User: The target is a DUF695 domain-containing protein from Paenibacillaceae, possibly a single domain of it.

Target sequence: MSDQWKVYLSKSKTLIRVDVGIIEDVPINDAVTLLEVNIKSRSFFSKKLDNELVGKVEDEIDSHLTDLDFVVGAITYADSKSFYYYTKQKDLLFNMLNKVLSKYKKLKCVISIGDDPNWQFYLENLYPDDLKSN

Starting nanobody, numbered sequentially along the chain: QVQLVESGGGLVQAGGSLRLSCTASGYTSGITTRAWYRQAPGKERELVAAISKGGITNYADSVKGRFTISRDNTKNTVSLQMDSLKPEDTAVYYCNAVVEIEDGSLEYYFWGQGTQVTVSS

The predicted pose of the binder on its target:
């Protein structure tokens, strides 16, 4: 698997970070569960996201990942940021995410979990359209 | 922690009706919101309808007056009655359940596997 990453602006003006090299291994990864972590501020007075704090969250999550977890990308919205993972060990990853995220009380975090065995979200929502013919 | 099973999709002619159903199992006492989303090829997943524990509903503008969401908390089932179907309603429909942690700092979204709805012209 190549660690080939792209950063680009989507048509809807969101900033996307994606591992475009991971697609070459999709059939062999057997990682059928998609998890999204969406992070936003809990402040009623400011919707601006503390990028340093979000970076600490991302780093702490990354420090607990194993060879069975695949970081595929991130989307930066105006007032939130989402991180995307596919995994072969959904219960363990979910429990780790819950434990890590529960420590960050200044943030509103949403963990989304569901099966996506064909990596449809990755292909349709993260992978750059201009690279699909390659 | 929460398992969702969808049913009721299929092929129908324009102007027809379908009823989708989704049953939740596992940690169902914590579920606050049930919803249906849909995703057509090449489009983003969009909210179709949502219903709170207390019965408050919300609909996408494109389906108002045609679709009805309902919820049976004793059977842990959410249904979507889809009437006056149009070809643009063709999509995979996903059932969703939301669990909120006590102070609102953390939410969990659980998704079903999706059920195909195809509306022919």
């Amino acid at each position: 698997m190549s660690d080939q990453w792209k950063v680009y602006l989507s048509k809807s003006k969101t900033l996307i970070r994606v591992d475009v090299g991971i697609i070459e291994d999709v059939p062999i990864n057997d990682a059928v569960t998609l998890l999204e972590v969406n992070i936003k501020s809990r402040s009623f007075f400011s919707k601006k996201l503390d990028n340093e704090l979000v970076g600490k969250v991302e780093d702490e999550i990354d420090s607990h990942l194993t060879d069975l977890d695949f970081v595929v990308g991130a989307i930066t919205y105006a007032d939130s940021k989402s991180f995307y993972y596919y995994t072969k060990q959904k219960d363990l990853l979910f429990n780790m995410l819950n434990k890590v995220l529960s420590k960050y009380k200044k943030l509103k975090c949403v963990i989304s979990i569901g099966d996506d065995p064909n990596w449809q979200f990755y292909l349709e929502n993260l992978y750059p359209d201009d690279l699909k013919s390659n | 922690q929460v398992q969702l099973v969808e049913s009721g999709g299929g092929l129908v002619q324009a102007g027809g009706s379908l009823r989708l159903s989704c049953t939740a199992s596992g940690y169902t006492s914590g579920i606050t919101t049930r919803a249906w989303y849909r995703q057509a090829p090449g489009k983003e997943r969009e909210l179709v309808a949502a219903i709170s524990k207390g019965g408050i509903t919300n609909y996408a503008d494109s389906v108002k007056g045609r679709f009805t969401i309902s919820r049976d908390n004793t059977k842990n089932t959410v249904s979507l009655q889809m009437d006056s179907l149009k070809p643009e309603d063709t999509a995979v429909y996903y059932c969703n359940a939301v669990v909120e942690i006590e102070d609102g700092s953390l939410e969990y979204y659980f998704w079903g596997q999706g059920t195909q709805v195809t509306v022919s012209s």

Expert: Every structure and every effect on binding described here is a computational prediction, not a measurement.

User: What does F110G do in the nanobody's CDR3 loop?

Expert: Predicted binding is reduced. In the parent, Phe110 rests against the target's Phe94 and Ile113. Glycine has no side chain to cover these hydrophobic residues, and it makes the backbone more flexible. Either could contribute, but the variant has no reliable modelled placement to show which.

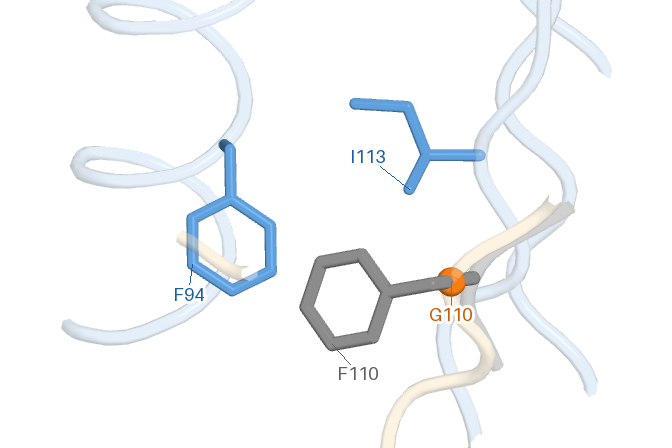
F110G beside target Phe94 and Ile113, with the old side chain in gray, the new residue in orange and the target's residues in blue. These views use one predicted model apiece and draw its polar contacts as dashes; a bond that most other predictions lack is treated as absent in the text.

User: How about L106E, in the same loop?

Expert: It ranks far lower. The binder's Leu106 sits among the target's Leu101, Cys109 and Ile111, a nonpolar patch. With glutamate, the complex becomes uncertain. A likely reason is that a carboxylate would give up its surrounding water here without finding a charged partner.

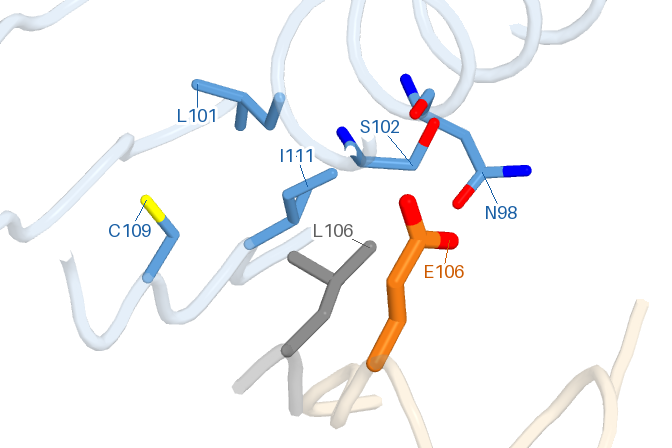
L106E laid onto the earlier design's pose, near target Leu101, Cys109 and Ile111.

User: And L106Y?

Expert: This is also predicted to weaken binding greatly, and no dependable binding arrangement emerges. Tyrosine is largely hydrophobic, but its ring is long and rigid and ends in a polar hydroxyl. It may simply not fit the space leucine occupies between target Leu101 and Ile111.

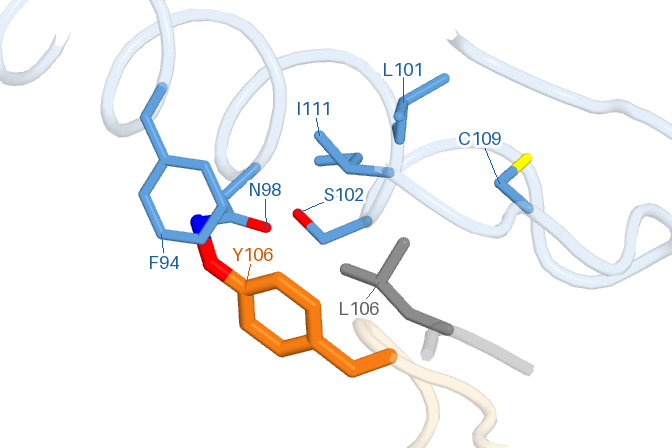
L106Y with target Asn98, Leu101, Ser102, Cys109 and Ile111.

User: What happens next door with E107T?

Expert: The replacement is computed to be unfavorable. Binder Glu107 lies against target Lys108 and Val110, forms a salt bridge with that lysine, and hydrogen-bonds backbone to backbone with Cys109 and Ile111. Threonine generally suits such strand pairing, but it is short and neutral. Losing the negative charge may be the cost, though the variant's contacts are too uncertain to confirm it.

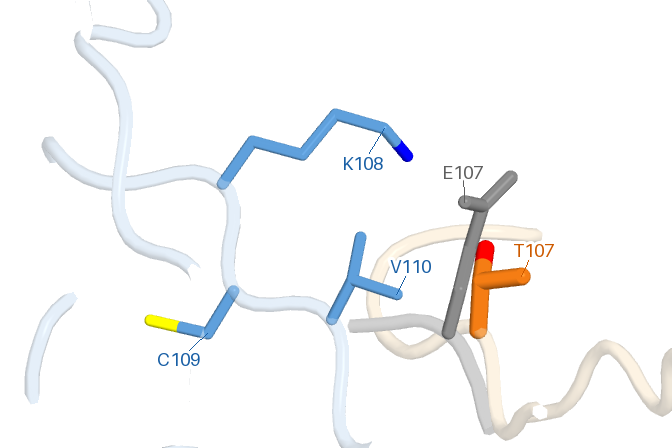
E107T alongside target Lys108, Cys109 and Val110.

User: How does Y108R fare?

Expert: It is expected to hurt badly. The binder's Tyr108 nestles against target Phe94, Asn98 and Ile111, and also hydrogen-bonds to Asn98. Arginine can donate hydrogen bonds, but it puts a flexible, charged chain where a ring covers mostly nonpolar surface. That mismatch could be why its position on the target is unresolved.

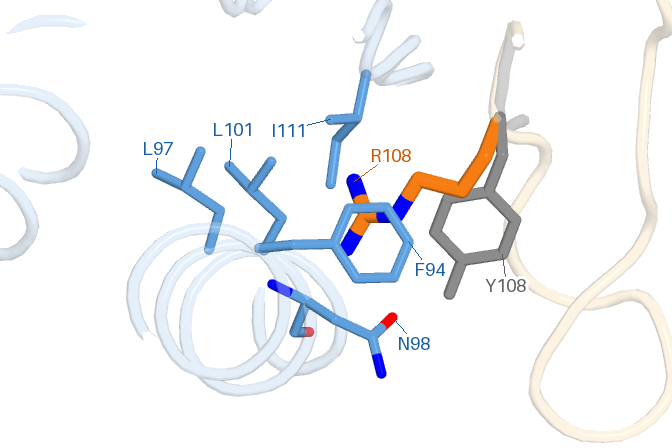
Y108R superimposed on the earlier design's pose, with target Phe94, Asn98 and Ile111.

User: What about F110M?

Expert: This variant ranks lower and cannot be placed with confidence. Methionine keeps the hydrophobic character of the binder's Phe110 but lacks its flat ring. Taken with the glycine result, this suggests that target Phe94 and Ile113 prefer a broad aromatic surface.

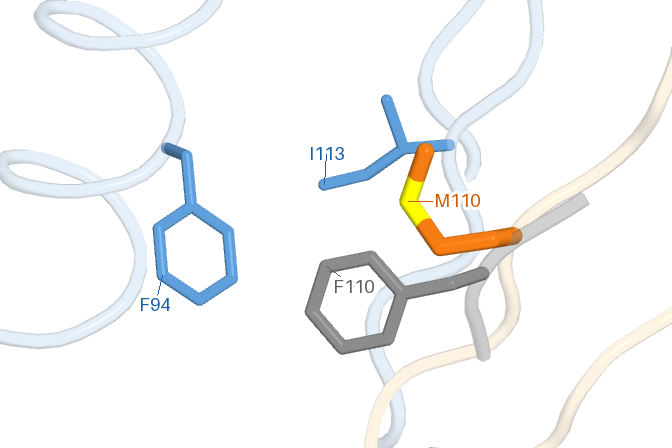
F110M next to target Phe94 and Ile113.

User: What is the effect of S105K?

Expert: Predicted binding is sharply reduced. The binder's Ser105 touches target Arg42, and its backbone pairs with that of Cys109. The target's Lys105 and Lys108 are also nearby, so another positive charge could be repelled. This is an inference from the parent, since the variant's geometry is unreliable.

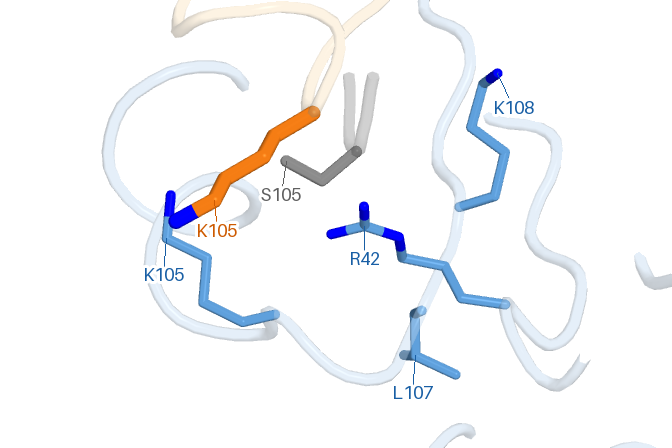
S105K overlaid on the earlier design's pose, among target Arg42, Lys105 and Lys108.

User: And L106M?

Expert: Predicted binding is improved, and this variant becomes the parent. Met106 touches the same target residues as leucine: Leu101, Cys109 and Ile111. The contacts alone therefore don't explain the gain. Methionine is nonpolar, unbranched and flexible, so it may mold to this patch better than leucine, without the charge of glutamate or the rigid bulk of tyrosine.

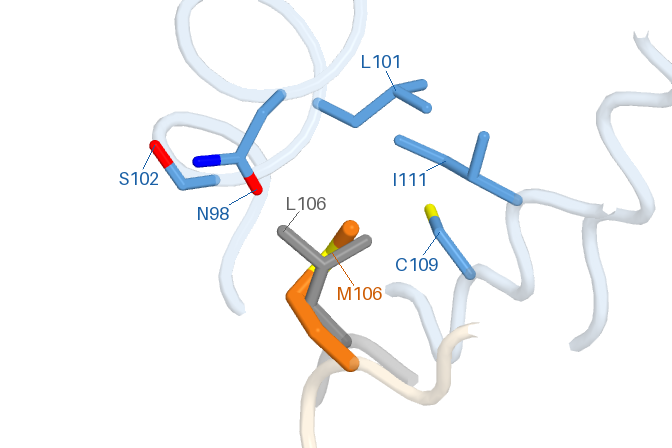
L106M among target Leu101, Ser102, Cys109 and Ile111.

User: With Met106 in place, what does S105E do?

Expert: It is computed to be strongly unfavorable. An acid might seem a natural partner for target Arg42, which the serine touches, yet the variant yields no trustworthy complex. Lysine is also poorly tolerated here, so simple charge matching cannot account for this position.

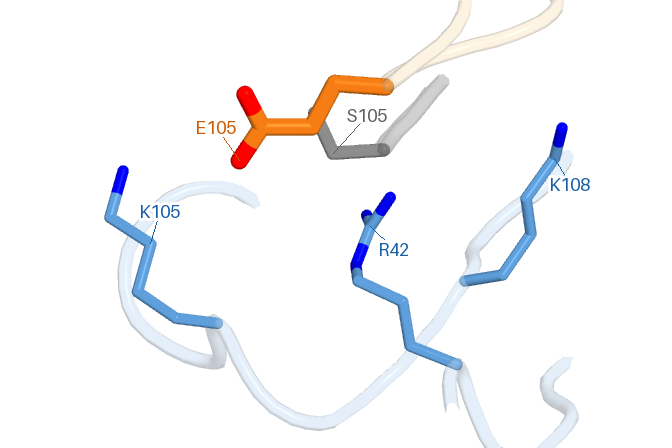
S105E near target Arg42, Lys105 and Lys108.

User: How does Y108L compare with the parent?

Expert: It ranks far lower, with the nanobody's placement left in doubt. Leucine is hydrophobic and could in principle suit target Phe94 and Ile111. However, it is shorter than tyrosine, has no ring and cannot hydrogen-bond to Asn98 through its side chain. Being nonpolar appears insufficient here.

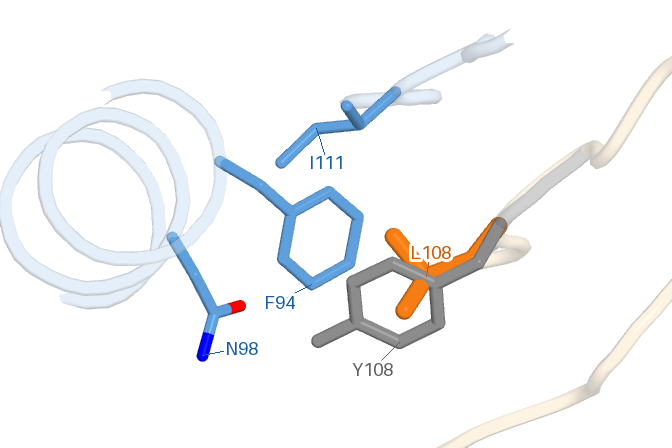
Y108L laid onto the earlier design's pose, beside target Phe94, Asn98 and Ile111.

User: What about S105Q?

Expert: Predicted binding is essentially unchanged, so the parent keeps serine. Gln105 retains the contact with target Arg42 and the backbone pairing with Cys109, and adds hydrogen bonds to the backbone of target Leu101, Tyr104 and Leu107. Elsewhere, binder Glu102 gains a salt bridge with target Lys105, and Met106 reaches target Ser102. These additions bring no net benefit, perhaps because fixing a long polar side chain in place has its own cost. Still, glutamine is about the size of glutamate, which points to charge as glutamate's problem.

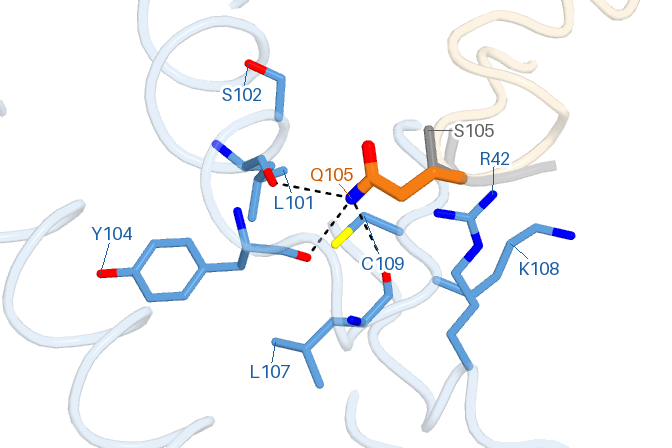
S105Q with target Arg42, Leu101, Tyr104, Leu107 and Cys109.

User: And S105D?

Expert: It is predicted to weaken binding substantially. Aspartate is closer to serine in length, but no credible arrangement preserves serine's contacts with target Arg42 and Cys109. Lysine, glutamate and aspartate all fare poorly while serine and glutamine are accepted, so this position seems to disfavor charge of either sign.

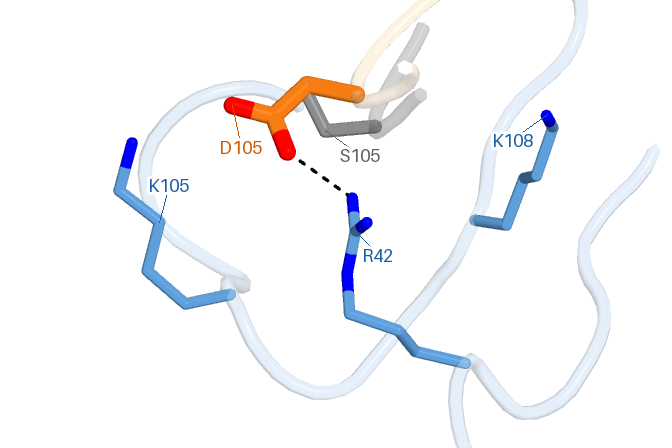
S105D in the vicinity of target Arg42, Lys105 and Lys108.

User: What does Y108G do?

Expert: Predicted binding is heavily reduced, and the docking is again uncertain. Glycine removes all of the side chain that meets target Phe94, Asn98 and Ile111. With the arginine and leucine results, this suggests that tyrosine's combination of ring and hydroxyl matters, although these variants don't separate the two.

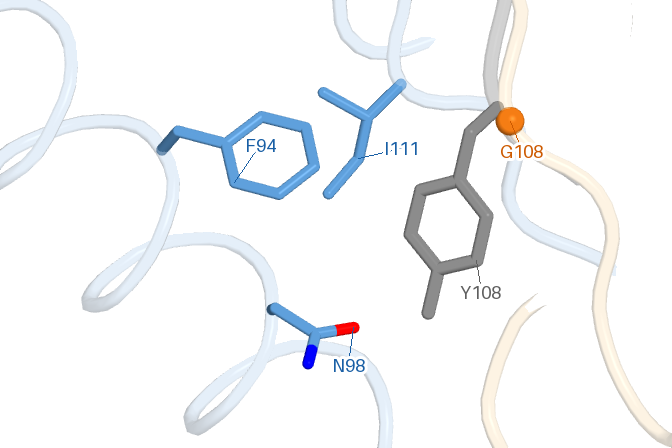
Y108G superimposed on the earlier design's pose, facing target Phe94, Asn98 and Ile111.

User: How about G104V, further back along CDR3?

Expert: It is expected to help, and it is carried forward alongside Met106. In the parent, binder Gly104 only grazes target Arg42 and Lys108, whereas Val104 makes a backbone hydrogen bond to Lys108. Binder Asp103 gains a salt bridge with target Lys105, and Met106 picks up target Ser102. In exchange, Glu107 loses its contact and salt bridge with target Lys108. Since valine's own bond comes from its backbone, the benefit may lie in restricting the loop to a useful shape.

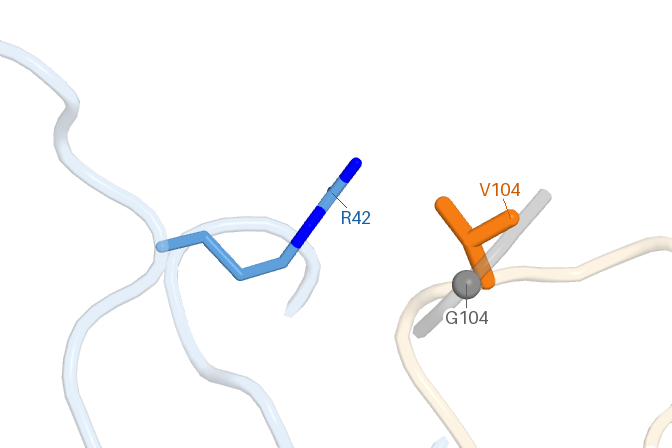
G104V close to target Arg42.

User: What if leucine is restored in this new parent, with M106L?

Expert: The variant ranks far lower, so methionine stays. Met106 touches target Leu101, Ser102, Cys109 and Ile111, while leucine keeps only Leu101 and Cys109. The backbone hydrogen bond from binder Val104 to target Lys108 disappears too. The drop is larger than the earlier gain from L106M, which hints that the valine-containing loop depends more on methionine's reach.

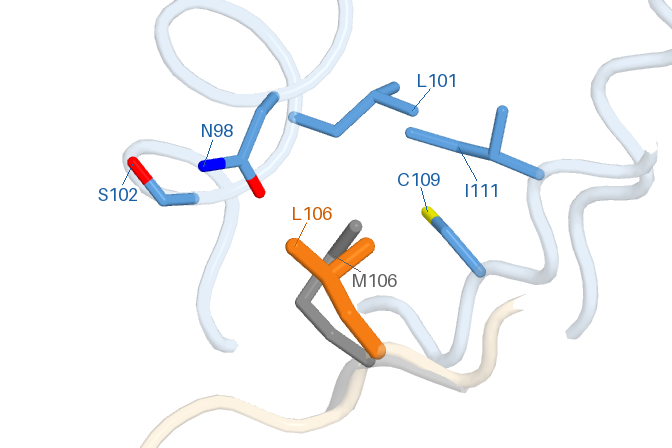
M106L with target Leu101, Ser102, Cys109 and Ile111.

User: What is the effect of Y109K?

Expert: It is predicted to strengthen binding, and Lys109 joins Val104 and Met106 in the parent. Like the tyrosine, it lies against target Val110 and Ser112 and pairs its backbone with Ile111 and Ile113. No new contact accounts for the improvement. Lysine's hydrocarbon stem may cover the valine well enough while its charged tip stays in water.

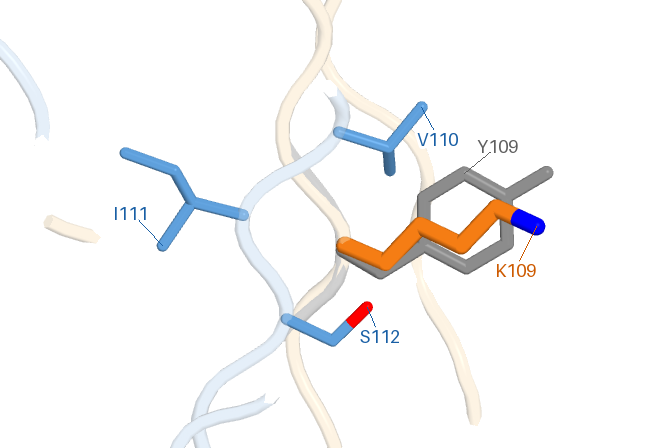
Y109K over target Val110, Ile111 and Ser112.

User: And E107K?

Expert: This is computed to be highly unfavorable. Binder Lys107 keeps glutamate's backbone bonds to target Cys109 and Ile111 and its contact with Val110. The losses are further along the loop: Asp103 no longer forms a salt bridge with target Lys105, and Val104 loses its hydrogen bond to target Lys108. The reversed charge may push the loop away from these lysines. Together with the threonine result, this suggests an acid is useful here even when it makes no direct salt bridge.

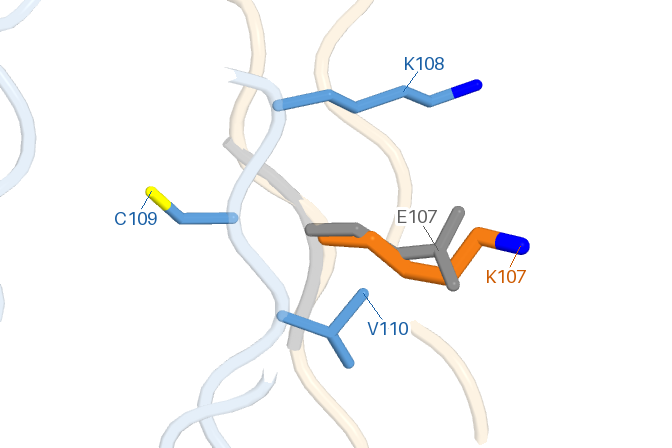
E107K beside target Lys108, Cys109 and Val110.

User: How does V104F fare?

Expert: It is expected to hurt, so the parent keeps valine. Binder Phe104 preserves the backbone hydrogen bond to target Lys108, and the ring gains no contact. The interface offers no clear explanation. Possibly valine, which branches close to the backbone, shapes the loop better than a large aromatic residue does.

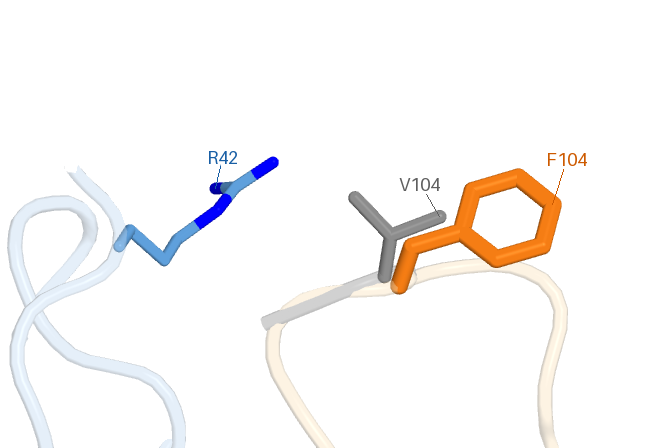
V104F near target Arg42.

User: Which design comes out best overall, and what does this target want from a binder?

Expert: The best is G104V/L106M/Y109K, which ranks far higher than the starting nanobody and has a confidently predicted interface.

Final sequence: QVQLVESGGGLVQAGGSLRLSCTASGYTSGITTRAWYRQAPGKERELVAAISKGGITNYADSVKGRFTISRDNTKNTVSLQMDSLKPEDTAVYYCNAVVEIEDVSMEYKFWGQGTQVTVSS

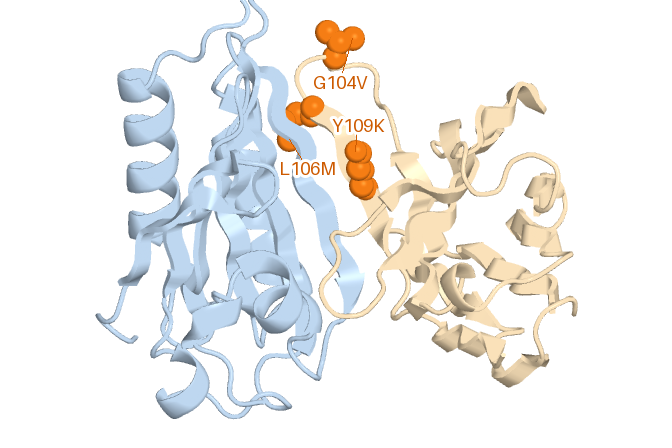
The whole final complex, with the target in pale blue, the binder in pale orange and the side chains that differ from the start as orange spheres.

The predictions favor a CDR3 that runs along the target as an extra strand. Binder Ser105, Glu107, Lys109 and the framework residue Trp111 pair their backbones with target Cys109, Ile111 and Ile113. The final model also has framework contacts that no variant tests: binder Gln1 with target Asp91 and Phe94, Gln39 with Asn125, Gly42 with Glu124, Glu44 with Ser12, and Gln113 with Asp115.

On one face of the strand, the predictions favor closely fitting hydrophobic side chains. Methionine is preferred at binder position 106, against target Leu101, Ser102, Cys109 and Ile111. Tyrosine is preferred at 108, covering target Phe94 and Ile111 and hydrogen-bonding to Asn98, and phenylalanine at 110, against target Phe94 and Ile113.

Around this core, they favor valine at binder position 104, a neutral polar residue such as serine or glutamine at 105, glutamate at 107 and lysine at 109. The binder's Asp103, never varied, supplies a salt bridge to target Lys105.

The replacements predicted to be worth avoiding are phenylalanine in place of valine at 104, a charge of either sign at 105, glutamate or tyrosine at 106, removal or reversal of the negative charge at 107, and loss of the aromatic ring at 108 or 110.